# Tuning a minibinder against biotin carboxyl carrier protein

The target was the biotin carboxyl carrier protein of acetyl-CoA carboxylase from Lactobacillaceae, which carries biotin between the enzyme's catalytic sites.

Target sequence: MEIKKIESLIKLFSGSDLYRLELEEKDVKVVLERQKSTTALGIEHSARKKHVTSQEETAKKIDETKIRVTAPLVGTLYLSPEPDKPSFVKVKDRVKKGQTIAIIEAMKMMNEVKAPADGTIAAVLVENATVVEYDQVLFKIEN

Starting minibinder, 80 residues: GYLKEFDEVYREEYEKVKNLPKKYRKQFKKVYRKAKKMLKRAEKKAPQGGQPALRKAFKKAVFMLRMAAFKLLKEAAKNQ

The predicted pose of the binder on its target:
């Protein structure tokens, strides 16, 4: 996890009225939490610095066994080849490496999002016709 | 309005396919007519209180054109 990302999260959290902000990235989990009380000893109990309970690691491990398909660029994501037509793929569909599973339209250009490996669609994490950001997770594939 | 903007998108996308064989150019123009008809219908149904629906129809129409150009260019490249 990049130091600049952590700094940005801290600034966001400090400038908000959130009580807790949690970010999980690969082998790293960052938890930011405001104290409601003056209990200093409770911090260790509820605060999870970089190392993480086994429960969080177990959930993270299960999530990491799935292949993440991320957006290669910022743009508008489309799940279908034409309006009002069935999507390229649905949850539980079998896909092959190189199969088009979405389109990202950016700068008036169409960019195919292709399956990086053979497998089964485990999750569709985006809505049709929504803007996606660079590296935003779009799909998860089980193989 | 959105019809004028859509015609501008059509002209831009047509530049991508203008050098393709006539059959592909005809197919592209058919998609343009279909998408423009859809947009005109949406404009009639929601002139004042349906701006979100009209914007959605415009985005759909634009997507139809861009996808058509993309597909036709891909097909033409395979047949070359």

The site spanned strands and loops, with the target's Y78, P81, P83, I103 and M110 offering nonpolar surface among charged neighbors. From helix 3, the binder laid F63, M64, M67 and F70 across this surface, while lysines and an arginine paired with target acids. Binder helix 1 reached target K108.

All structures, and the effect of every swap, were predicted computationally rather than measured. Each mutant was made from the template, meaning the best binder so far.

## 1. E12K/R66P

Predicted affinity was far lower with E12K/R66P. Binder E12 had formed a salt bridge with target K108, and binder R66 had paired with target E105 while resting against K108 and M110. The mutant could not be placed reliably. Charge reversal and a helix-breaking proline were both plausible causes.

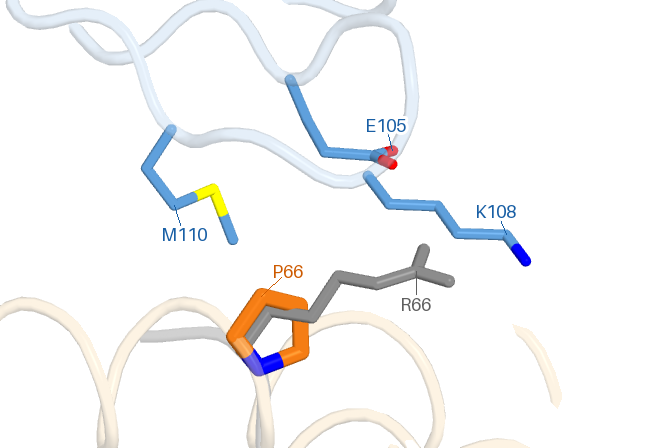
R66P overlaid on the template's pose near target E105, K108 and M110, with the old side chain gray, the new one orange and target residues blue. These views use one predicted model apiece and draw its polar contacts as dashes; a bond that most other predictions lack is treated as absent in the text.

## 2. E12N/E13Y/K16D

E12N/E13Y/K16D was predicted to impair binding severely. All three original residues had met target K108: E12 by a salt bridge, E13 glancingly, and K16 by a hydrogen bond to its backbone. No dependable pose emerged, perhaps because asparagine lacks glutamate's charge and aspartate cannot replace lysine as a hydrogen bond donor.

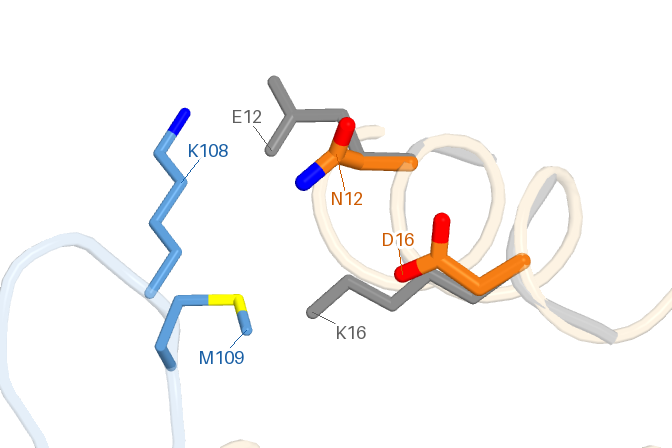
E12N and K16D overlaid on the template's pose near target K108 and M109.

## 3. E13K/K16R/F70D

E13K/K16R/F70D was expected to hurt greatly, and its placement was uncertain. Binder F70 had covered target M110 and E112, so aspartate probably removed nonpolar packing while setting one acid beside another. The two helix 1 swaps, both near target K108, may have contributed.

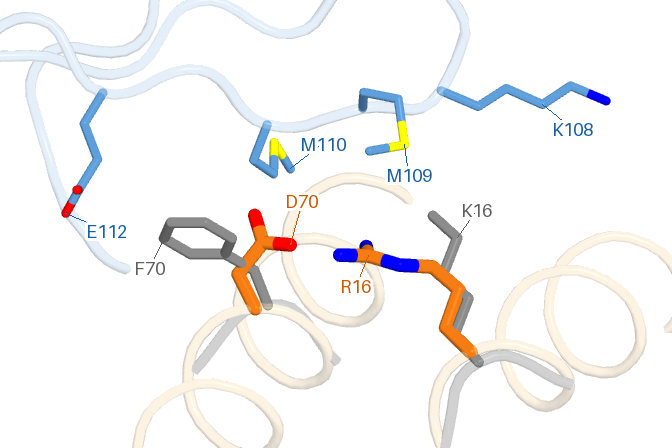
F70D and K16R overlaid on the template's pose near target K108, M109, M110 and E112.

## 4. E13Q/K74R

With E13Q/K74R, predicted affinity was much lower. Binder E13 had only grazed target K108, whereas binder K74 had formed a salt bridge with target E112. Arginine kept the positive charge, and without a trustworthy pose, the contacts did not explain so large a loss.

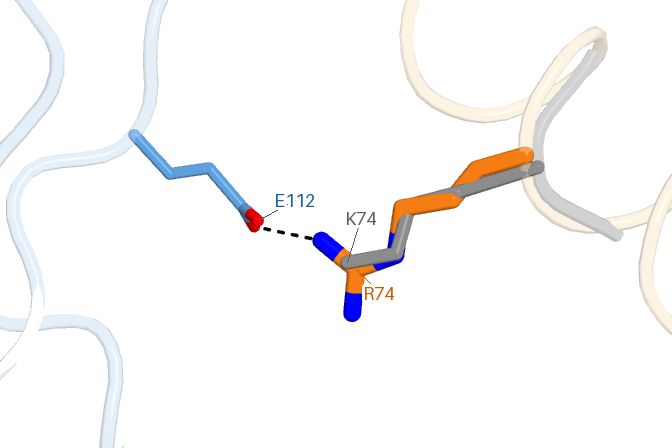
K74R beside target E112.

## 5. K16I/K59L/M67V

K16I/K59L/M67V was predicted to diminish binding sharply, leaving no clear docking arrangement. Isoleucine could not reproduce binder K16's hydrogen bond to the target K108 backbone, and valine was probably too short to replace binder M67 against target P81 and I103. Binder K59 had lacked a consistent partner.

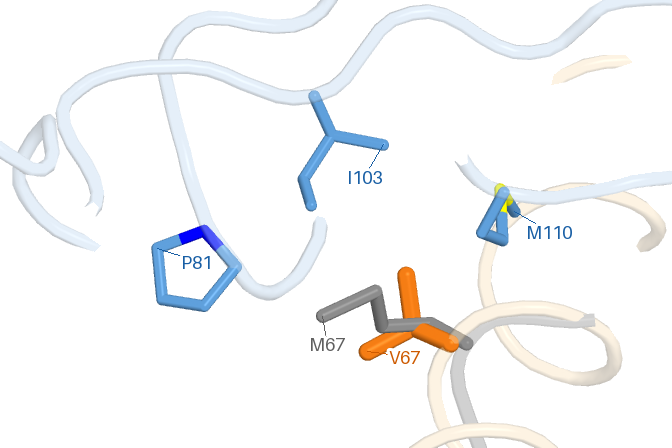
M67V overlaid on the template's pose near target P81, I103 and M110.

## 6. K60D/F63Y/A68H

Predicted affinity was higher with K60D/F63Y/A68H, which became the template. Binder Y63 kept the ring's packing against target Y78, P81 and M110, gave up E82 and P83, and added a hydrogen bond to the target S80 backbone. Binder D60 still rested on target P83, while binder H68 made no lasting contact.

Two salt bridges disappeared, from binder K60 to target D84 and from binder K71 to target E82. The tyrosine's new bond may have outweighed them, although no swap was tested alone.

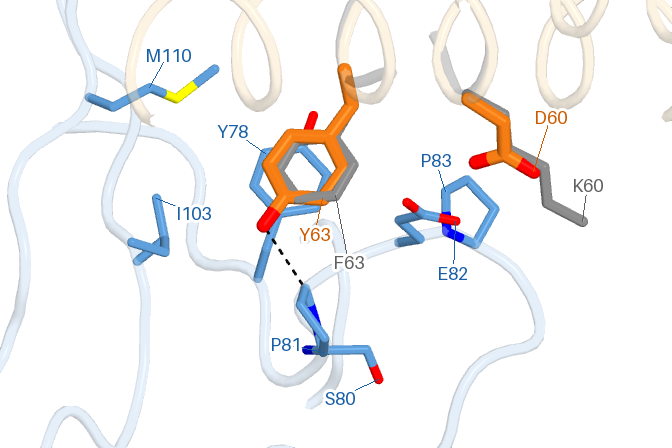
F63Y and K60D among target Y78, S80, P81, P83 and M110.

## 7. E12D/K34Y/K71T

E12D/K34Y/K71T was expected to hurt substantially, and it gave no reliable pose. The shorter aspartate may have missed binder E12's salt bridge with target K108. Binder K34 and K71 had merely brushed target E82 and P81, respectively, but removing two positive charges near that acidic loop could also have mattered.

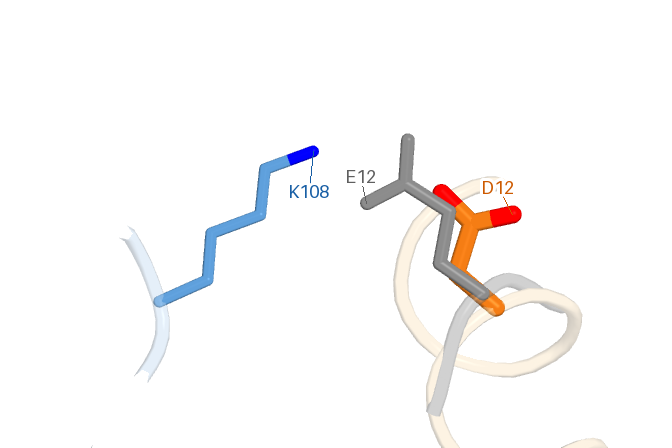
E12D beside target K108.

## 8. K4R/K71R/L73Q

K4R/K71R/L73Q left predicted affinity essentially unchanged, so the template was kept. Binder R71 skimmed target P81 as the lysine had, and binder positions 4 and 73 had no regular target partner before or after. Such peripheral roles probably explained the tolerance.

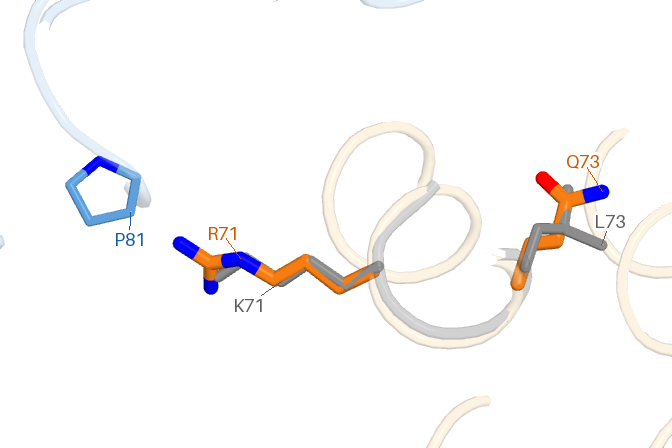
K71R and L73Q, shown with target P81.

## 9. E12Q/D60I/K74Y

Predicted affinity was far lower for E12Q/D60I/K74Y, whose position on the target was unresolved. The swaps neutralized binder E12 and K74, the partners of target K108 and E112, and losing both salt bridges was a likely cause. The effect of isoleucine, replacing an aspartate against target P83, could not be separated.

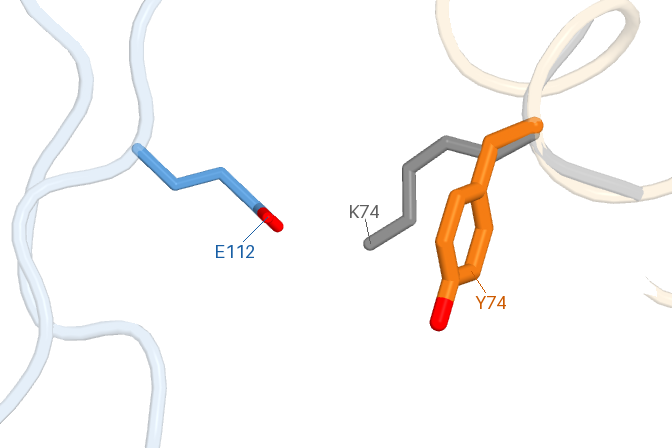
K74Y overlaid on the template's pose near target E112.

## 10. E12L/F70G

E12L/F70G was predicted to impair binding heavily, and no convincing complex resulted. Leucine could not form a salt bridge with target K108, and glycine left no side chain to cover target M110 and E112. Glycine's flexibility may also have loosened binder helix 3.

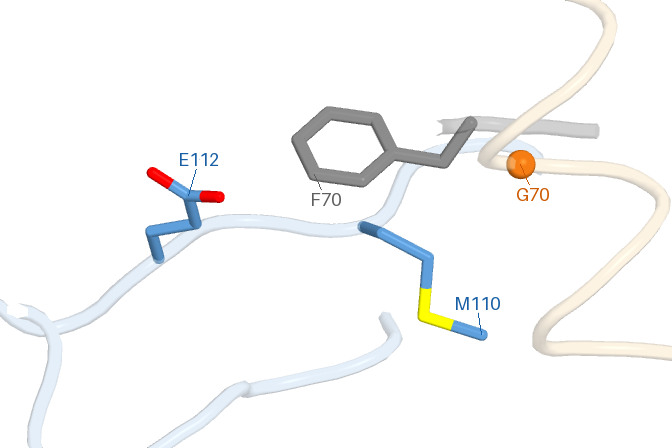
F70G beside target M110 and E112.

## 11. Y63R/M64F/K71L

Y63R/M64F/K71L was expected to hurt badly, and its pose was uncertain. Binder Y63 had lain against target Y78, P81 and M110 and bonded to the S80 backbone, a largely nonpolar setting that probably suited arginine poorly. The other swaps, at binder M64 on target P83 and binder K71 near target P81, might have added to the loss.

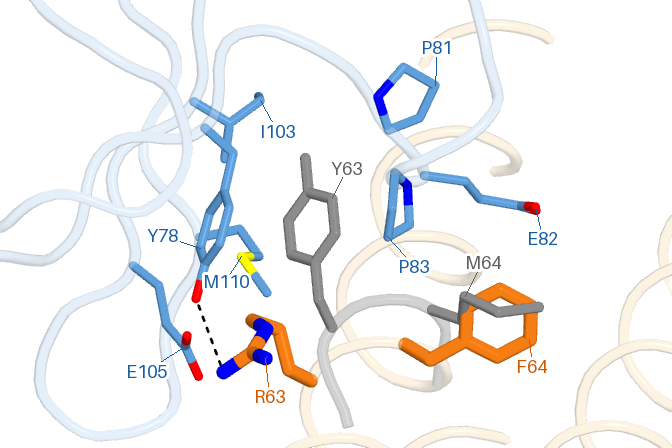
Y63R and M64F among target Y78, P81, P83, I103 and M110.

## 12. K16D/M67V

K16D/M67V was predicted to diminish binding greatly. Binder position 16 lost its hydrogen bond to the target K108 backbone. Where binder M67 had pressed against target I103, valine only grazed P81, I103 and M110. Both replacements seemed too short for their roles, and new packing and a hydrogen bond between binder H68 and target E82 did not compensate.

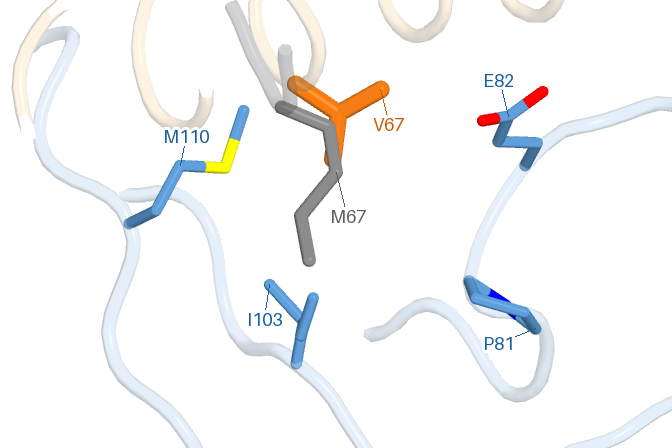
M67V near target P81, E82, I103 and M110.

## 13. K34R/D60H

Predicted affinity was lower with K34R/D60H. Binder R34 turned a faint contact with target E82 into a salt bridge, binder H68 gained a hydrogen bond to the same glutamate, and binder H60 stayed against target P83. These contacts did not explain the decline, a reminder that added interactions need not improve a prediction.

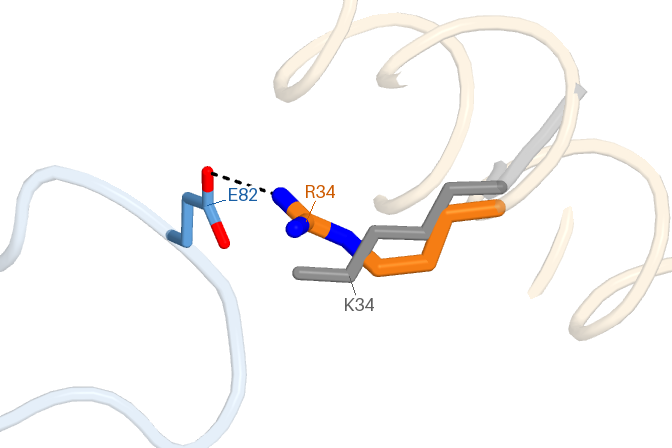
K34R beside target E82.

## 14. E12Y/F70K/K74Y

E12Y/F70K/K74Y was predicted to impair binding drastically. It removed the charges that had paired with target K108 and E112, along with the ring over target M110 and E112. The binder had no well-defined placement, and any of these losses could have been responsible.

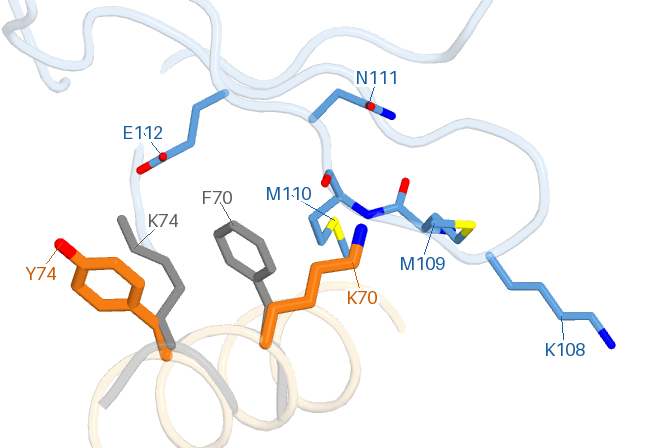
F70K and K74Y overlaid on the template's pose near target K108 through E112.

## 15. V17I/M67Y

V17I/M67Y was predicted to boost binding and became the template. Binder M67 had leaned on target I103, whereas Y67 spread across target P81, F88 and I103. Elsewhere, binder M38 settled against target P83, and binder K34 gained a salt bridge with target D84 while approaching the like-charged target K85.

Fuller coverage of the nonpolar patch by the ring was the likeliest explanation. Binder I17 had no persistent target contact, though an indirect contribution remained possible.

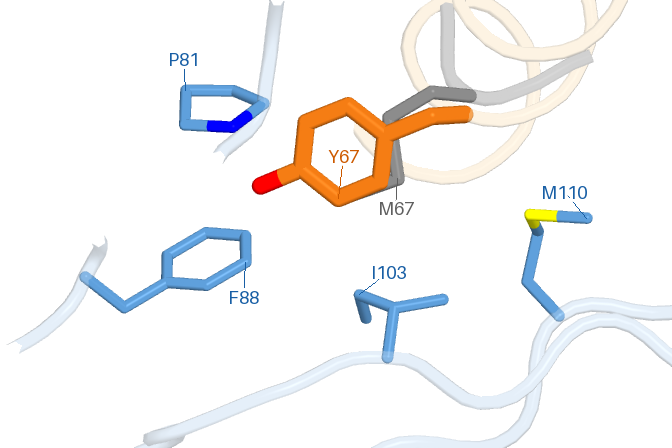
M67Y among target P81, F88, I103 and M110.

## 16. P52A/K59R/L72A

P52A/K59R/L72A was expected to help, and it was carried forward as the template. Binder R59 brushed target A129 as well as Y78, which the lysine had already skimmed, and binder K74 added packing against target E112. Neither alanine steadily touched the target. These small differences explained little, although replacing proline may have stabilized helix 3.

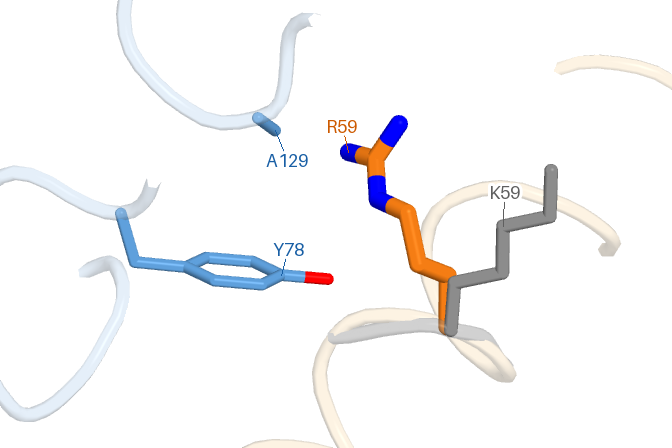
K59R near target Y78 and A129.

## 17. F70I/K74V

With F70I/K74V, predicted affinity was much lower, and no credible pose was found. Binder F70 had covered target M110 and E112, and binder K74 had paired with that glutamate. Valine removed a like charge near target K114 but also the salt bridge. Both replacements were shorter and beta-branched, which may have cost reach and helix stability.

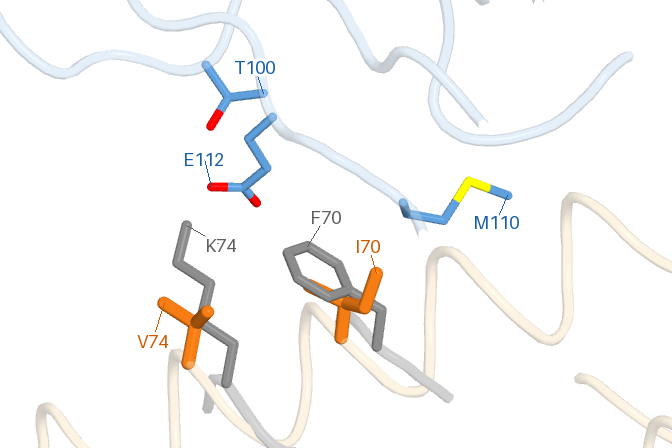
F70I and K74V near target T100, M110 and E112.

## The resulting design

Mutant 16 was the best overall, with far higher predicted affinity than the starting binder. It combined K60D/F63Y/A68H, V17I/M67Y and P52A/K59R/L72A.

Final sequence: GYLKEFDEVYREEYEKIKNLPKKYRKQFKKVYRKAKKMLKRAEKKAPQGGQAALRKAFRDAVYMLRYHAFKALKEAAKNQ

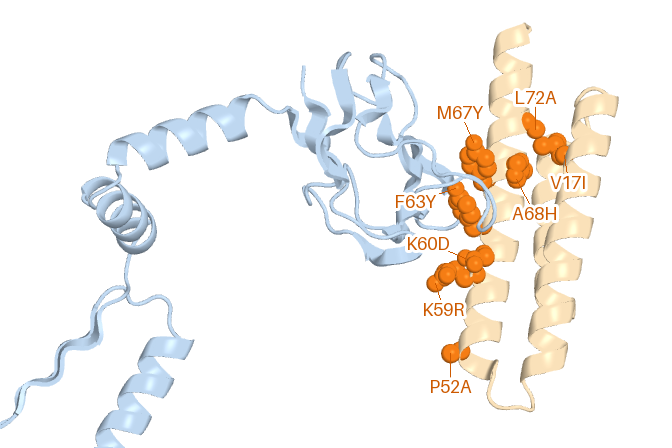
The whole final complex, with the target pale blue, the binder pale orange and side chains that differ from the start as orange spheres.

## What this target wants from a binder

The predictions favored three aromatic side chains along binder helix 3. Y63 covered target Y78, P81, I103 and M110 and hydrogen-bonded to the S80 backbone. Binder Y67 spanned target P81, F88 and I103, and binder F70 lay over target M110 and E112. Beside them, binder D60 and M64 rested on target P83, and binder H68 hydrogen-bonded to target E82.

Around that core, the favored design matched target acids with long, positive side chains: binder K34 with target E82 and D84, binder R66 with target E105, and binder K74 with target E112. The predictions also favored keeping binder E12 and K16. Neither featured among the final contacts, but every mutant that changed either fared far worse.

Disfavored mutants carried arginine at binder position 63, proline at 66, valine at 67, or any tested replacement of F70 or K74, even K74R. Because swaps always came in groups, these individual preferences remained inferences. Overall, predicted binding was best with broad aromatic coverage of the nonpolar patch, a hydrogen bond to the loop backbone, and complementary charges around the edge.